Substitutions in a minibinder against a halobacterial STAS/SEC14 domain-containing protein

The target, a STAS/SEC14 domain-containing protein from Halobacteria: MSTRTTQTESVDGVPVECTAHDAFRVWDLRAWGGDVETLTAINEAWLDHHDEPGVVGTISVFPTDVIVDGELQSFISEGWNEAGEAAGLQYLAIVGSGLASRAVKQQMTVPDLTVEVFREVEPAVEWLDEQTA

The starting binder, 71 residues long: SDEEEDAALAAKYARRFRVMLAMLLLLARLRGDDLSPEAVAALRAEQAERFRRKYEVERRELRRRQRERRQ

Backbone model:
Amino acid sequence: MSTRTTQTESVDGVPVECTAHDAFRVWDLRAWGGDVETLTAINEAWLDHHDEPGVVGTISVFPTDVIVDGELQSFISEGWNEAGEAAGLQYLAIVGSGLASRAVKQQMTVPDLTVEVFREVEPAVEWLDEQTA
Amino acid sequence: SDEEEDAALAAKYARRFRVMLAMLLLLARLRGDDLSPEAVAALRAEQAERFRRKYEVERRELRRRQRERRQ
Repeated sequence: MSTRTTQTESVDGVPVECTAHDAFRVWDLRAWGGDVETLTAINEAWLDHHDEPGVVGTISVFPTDVIVDGELQSFISEGWNEAGEAAGLQYLAIVGSGLASRAVKQQMTVPDLTVEVFREVEPAVEWLDEQTA
Repeated sequence: SDEEEDAALAAKYARRFRVMLAMLLLLARLRGDDLSPEAVAALRAEQAERFRRKYEVERRELRRRQRERRQ
């Protein structure tokens, strides 16, 4: 039986929830308005939380109301490549709108990283539970 | 060993500095900010000092744990 703790990270007035599991973190970005300044601050908070030994996975939940154009997609994937390589990330689940999520997945270049796209958070959590059991 | 722990901590913050500087430079490009050599050097220096301070906080805690192990 595992116990989860929800931590709320305040980033430029956007509530970002990070839910800690034993081997992965869920980053809920659904309140994020799509601006790259806020995303950069979220990525720094991500690095602070992902240097913990034994944390090998991330779930990132995309907002449904934000248009993720090609320039934003590139910023997301370039930032996640830098951060993921630095942290030695092994598993990434992207939850959200299919086209943007798939485009980000295709741009991930972190060595040995497994990336999957999901429509809903619950299957992504189940997937990471299986990968990290 | 204490030496391996010290090196790992230094390497951690060097990686964080590199990653965050790369992201901030990308953001500046997307926004059309000034990216002259002088502006880049100023940004780099600002971020280097910020991460040095973060490193020093964690280094003090590491030294405390190392001393406790010897006692």

The site is helical and rich in acidic residues, with nonpolar patches at the target's Val36, Leu47 and Phe75. The binder's first helix makes most of the contacts, while Arg50 on its second helix forms a salt bridge with the target's Glu44. All structures and effects here come from computation, not from experiment. Each mutant changes one binder residue and is compared with the parent, the best design so far.

Q: Does Phe51→Tyr confer improved predicted recognition of the target?

A: No; predicted recognition is essentially unaffected, and the parent stays. Phe51, on the second helix, only grazes the target's Glu44. Tyrosine adds a hydrogen bond to it, but a new bond need not be a net gain, perhaps because water already satisfies both groups.

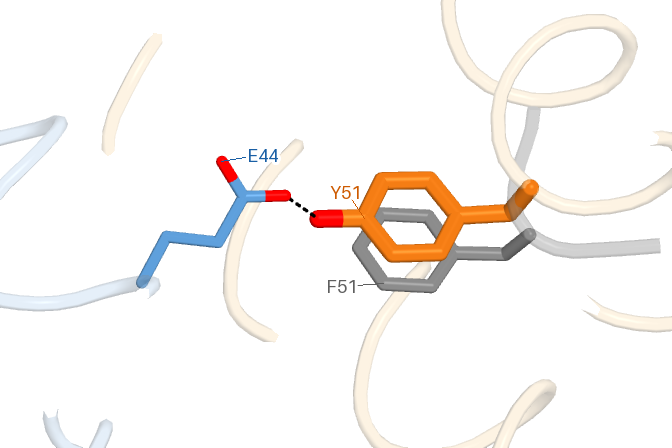
Phe51→Tyr beside the target's Glu44, with the old side chain gray, the new one orange and target residues blue. In every panel, a dashed line is a polar contact in that particular model; the discussion ignores those that don't recur across predictions.

Q: Is the Phe51→Arg mutant predicted to be the better binder?

A: No, it is predicted worse and is dropped. A positive charge near the target's Glu44 sounds attractive, yet the mutant cannot be placed reliably on the target. Since tyrosine is tolerated, the aromatic ring may support the binder's own fold.

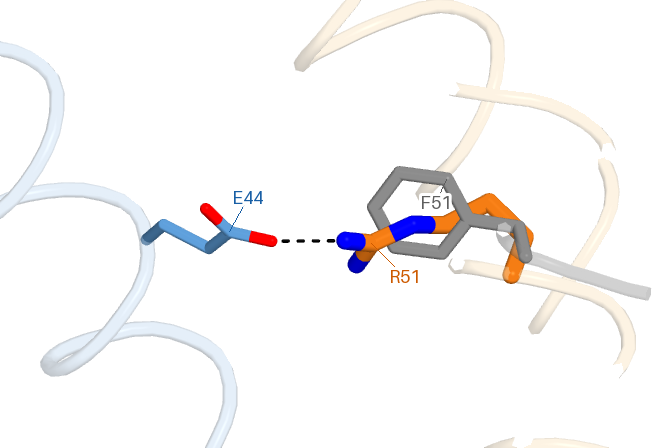
Phe51→Arg near the target's Glu44.

Q: Is Lys12→Leu expected to help or hurt?

A: It helps in the prediction, and this mutant becomes the parent. Both side chains rest against the target's Asp51 from the first helix, and lysine has no salt bridge there to lose. Elsewhere, the binder's Arg16 gains a hydrogen bond to the backbone of the target's Asp48, and its Lys54 gains a salt bridge with that aspartate. Leucine may settle this end of the helix.

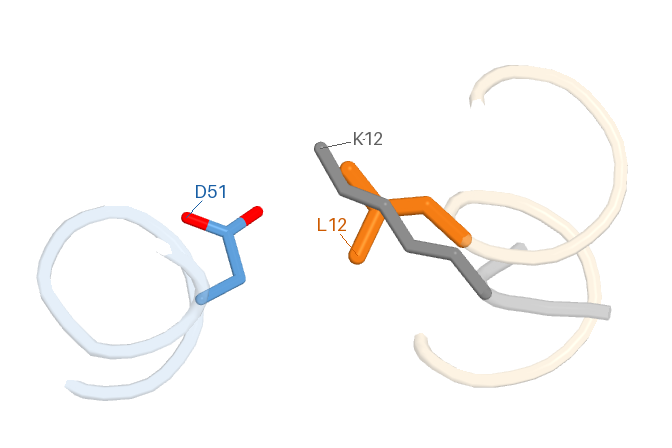
Lys12→Leu beside the target's Asp51.

Q: If the parent acquires Met23→Leu, which way does predicted binding move?

A: Upward, and the substitution is kept. In the middle of the first helix, methionine lies against the target's Asn43 and Gly79, whereas leucine meets Gly79 and Glu82. The binder's Leu30 also reaches the target's Val36, although Lys54 loses its bridge to Asp48. Glycine leaves room on a helix surface, which the less flexible leucine plausibly fills better.

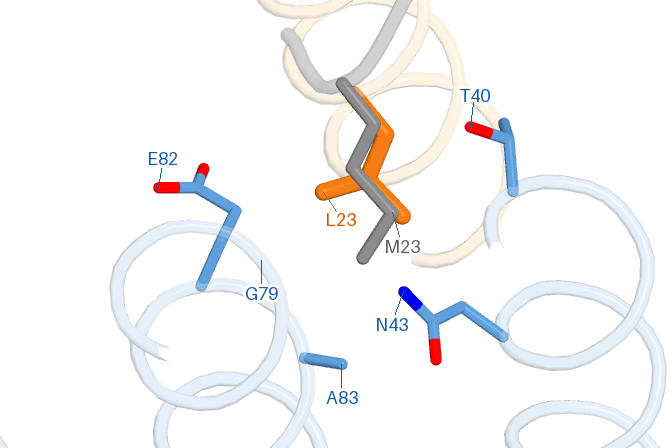
Met23→Leu among the target's Thr40, Asn43, Gly79, Glu82 and Ala83.

Q: Could Leu12→Met cost the binder some of its predicted grip?

A: Yes, the modelled grip loosens, so leucine stays. Methionine hardly reaches the target's Asp51, and the binder's Leu30 loses contact with the target's Val36. Being nonpolar is apparently not enough at position 12.

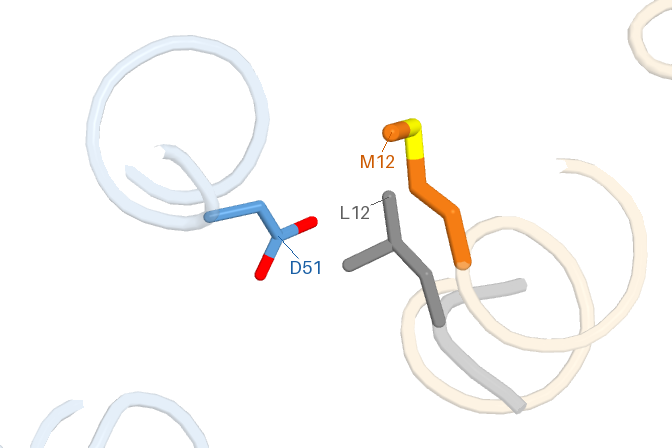
Leu12→Met near the target's Asp51.

Q: Does Leu27→Tyr improve recognition in the model?

A: No, predicted recognition worsens sharply, and the mutant is discarded. Leucine sits against the target's Val36, Glu37 and Phe75. Tyrosine instead meets Leu39, Thr40, Phe75 and Gly79, and hydrogen-bonds to Asn43 and the Phe75 backbone. The binder's Leu24 also gains Thr40. However, its Arg16 loses the Asp48 backbone bond, Val19 leaves Ala83, and Leu26 leaves Phe75. The large ring seems to make its own contacts by shifting the rest of the helix.

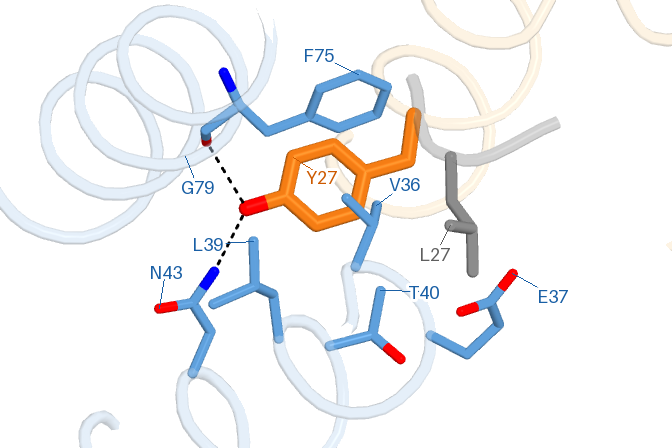
Leu27→Tyr among the target's Val36, Glu37, Leu39, Thr40, Asn43, Phe75 and Gly79.

Q: Is the Lys54→Arg mutant predicted to bind better?

A: No, it is predicted comparable, and lysine remains. Either residue reaches from the second helix to form a salt bridge with the target's Glu44, so the exchange preserves the existing chemistry.

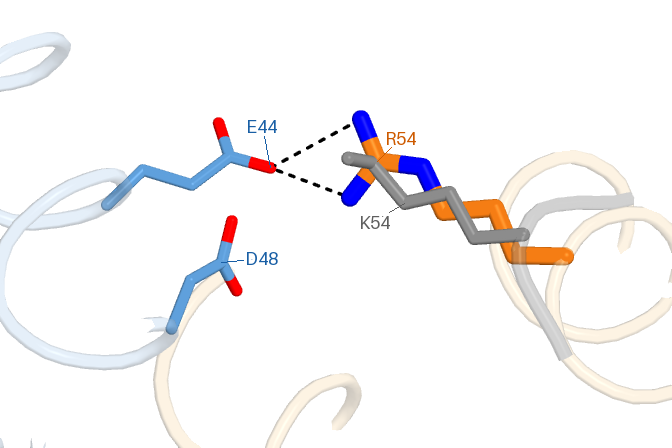
Lys54→Arg near the target's Glu44 and Asp48.

Q: Does Leu27→Ile help or hurt predicted binding?

A: It hurts badly in the model, and leucine is retained. The contacts with the target's Val36, Glu37 and Phe75 give way to an uncertain placement of the binder. Isoleucine matches leucine in size but branches closer to the backbone. Taken with tyrosine, this suggests that position 27 needs a particular shape.

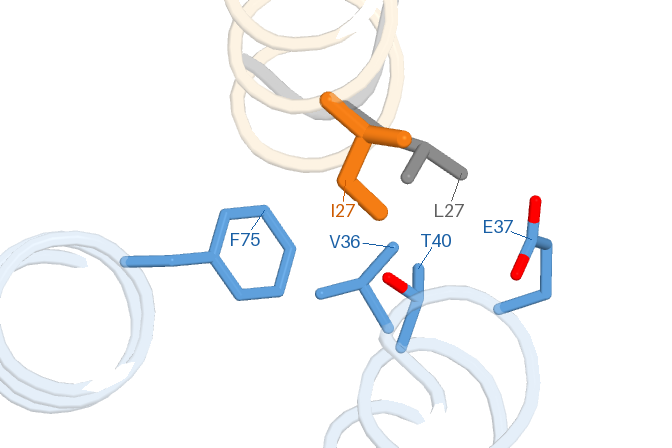
Leu27→Ile, overlaid on the parent's pose, with the target's Val36, Glu37, Thr40 and Phe75.

Q: Suppose the parent takes on Val19→Leu; where does predicted binding go?

A: Steeply downward, so valine stays. On the first helix, it nestles against the target's Leu47, Glu82 and Ala83. With leucine, no dependable binding arrangement emerges. The likely reason is that the space cannot take an extra carbon.

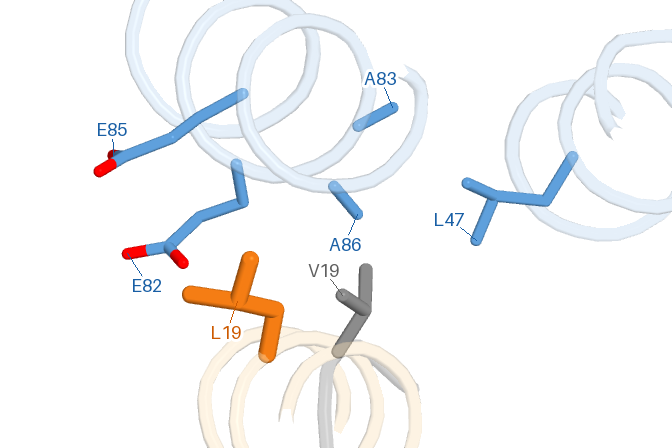
Val19→Leu among the target's Leu47, Glu82, Ala83, Glu85 and Ala86.

Q: Could Met20→His weaken the modelled grip?

A: Yes, the predicted grip loosens greatly, and the parent stands. Methionine lies along the target's Glu44 and Leu47, while the histidine mutant has no trustworthy pose. A rigid, polar ring is probably a poor replacement for a pliable, nonpolar chain.

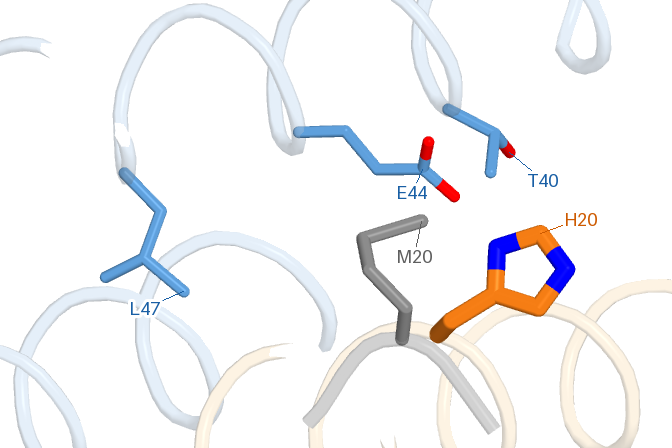
Met20→His near the target's Thr40, Glu44 and Leu47.

Q: Does Leu23→Ala confer better computed recognition?

A: No, computed recognition is far worse, and leucine remains. It covers the target's Gly79 and Glu82, whereas the alanine mutant cannot be positioned with confidence. A methyl group presumably leaves a gap that methionine and leucine are large enough to fill.

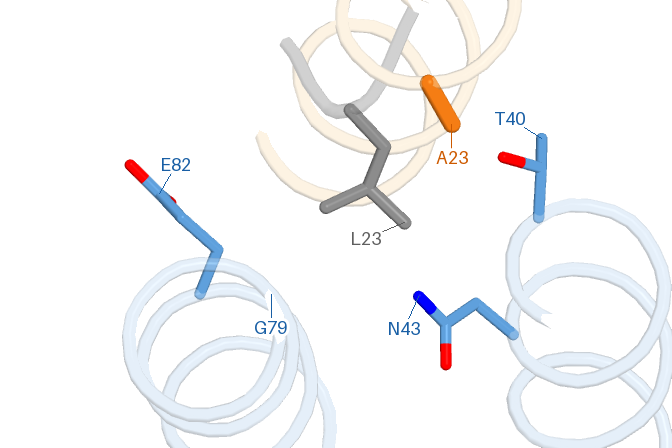
Leu23→Ala near the target's Thr40, Asn43, Gly79 and Glu82.

Q: Is the Leu12→Lys mutant the better binder by prediction?

A: No, it is predicted worse and is set aside. The restored lysine again rests on the target's Asp51 without a salt bridge, and the binder's Lys54 loses its bridge to the target's Glu44. The preference for leucine thus holds with Leu23 in place.

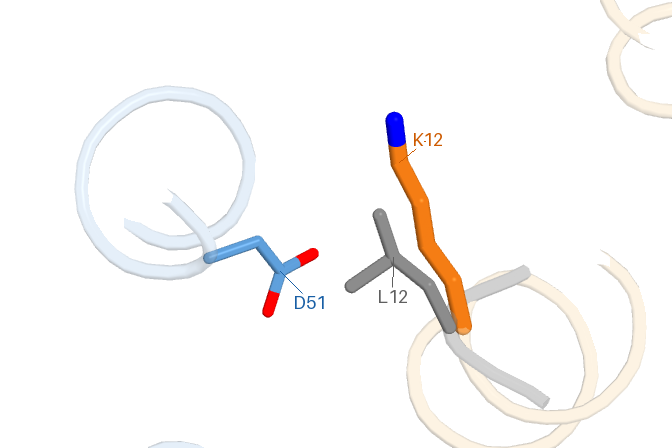
Leu12→Lys beside the target's Asp51.

Q: In the model, does Val19→Met help or hurt?

A: It hurts severely in the prediction, so valine is kept. Valine's fit against the target's Leu47, Glu82 and Ala83 is replaced by no clear pose. Even a flexible chain seems too large here, in agreement with the leucine result.

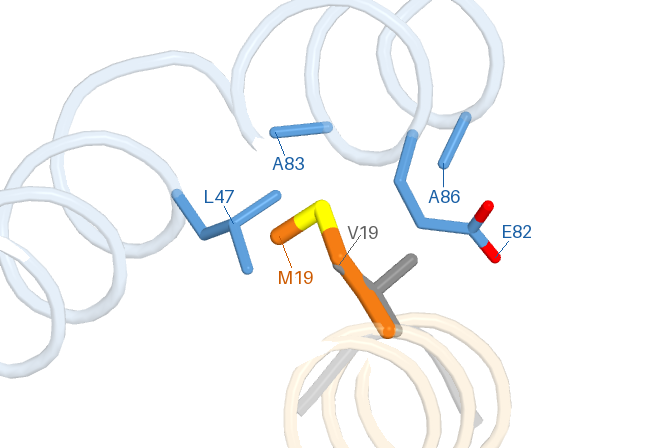
Val19→Met, overlaid on the parent's pose, with the target's Leu47, Glu82, Ala83 and Ala86.

Q: If the parent acquires Leu30→Tyr, which way is binding expected to move?

A: Upward in the prediction, making this mutant the parent. Late in the first helix, tyrosine touches the target's Val36, Glu71 and Phe75, just as leucine does. The binder's Arg16 gains contact with the target's Leu47, and Leu27 with Thr40, while Met20 loses Leu47 and Lys54 loses its Glu44 bridge. The contacts alone do not explain the gain, though a broad ring may cover this patch more fully.

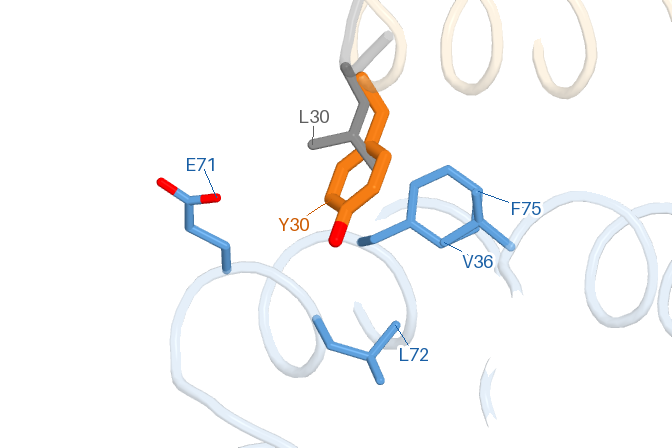
Leu30→Tyr among the target's Val36, Glu71, Leu72 and Phe75.

Q: Could Arg15→Glu cost the binder some of its computed grip?

A: No, the predicted grip stays about as before, and the parent keeps arginine. Both residues lean on the target's Ala86 from the first helix. That contact probably uses the side chain's nonpolar stem, which would explain why reversing the charge matters so little.

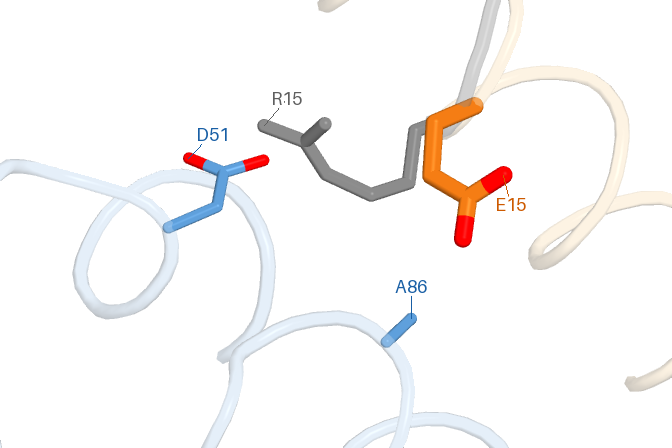
Arg15→Glu near the target's Asp51 and Ala86.

Q: Does Leu12→Asp improve predicted recognition?

A: No, predicted recognition worsens, and leucine stays. Where leucine rests on the target's Asp51, aspartate brings a second negative charge close and probably repels it. The binder's Val19 gains the target's Ala86, but Arg16 loses its hydrogen bond to the Asp48 backbone.

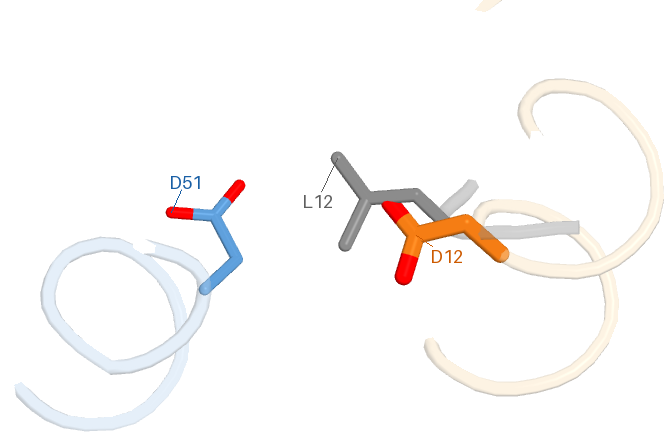
Leu12→Asp beside the target's Asp51.

The best design carries Lys12→Leu, Met23→Leu and Leu30→Tyr. Its interface is modelled with confidence, and it is predicted to bind far better than the starting binder.

Its sequence: SDEEEDAALAALYARRFRVMLALLLLLARYRGDDLSPEAVAALRAEQAERFRRKYEVERRELRRRQRERRQ

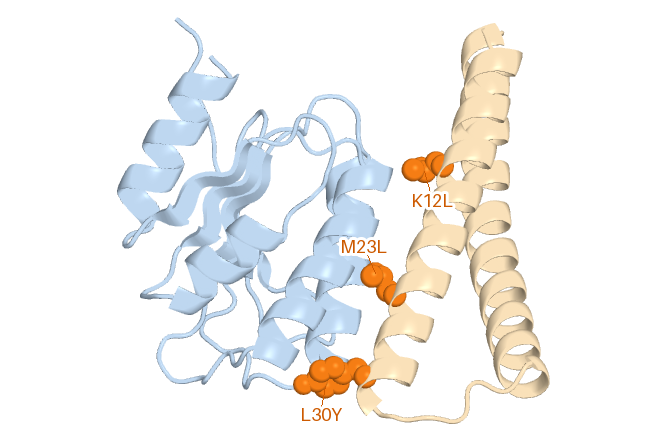
The final complex, with the target pale blue, the binder pale orange and the side chains that differ from the start as orange spheres.

For this target, the predictions favor a helix with a closely fitted, largely nonpolar face. On the binder, that means small Val19 against the target's Leu47 and Ala83, Met20 along Glu44, Leu23 over Gly79, and Leu27 and aromatic Tyr30 against Val36 and Phase75's nonpolar surface, with Leu26 also on Phe75. At position 12, leucine is preferred to lysine, methionine or aspartate, even beside the target's Asp51.

Arginines pair with the surrounding acids: the binder's Arg16 with Asp48 and Asp51, Arg29 with Glu78, Arg31 with Glu37, and Arg50 with Glu44, although none of these is tested by substitution. There is latitude for arginine or glutamate at 15, phenylalanine or tyrosine at 51, and lysine or arginine at 54. The predictions disfavor arginine at 51 and, most strongly, larger side chains at 19, histidine at 20, alanine at 23, and tyrosine or isoleucine at 27.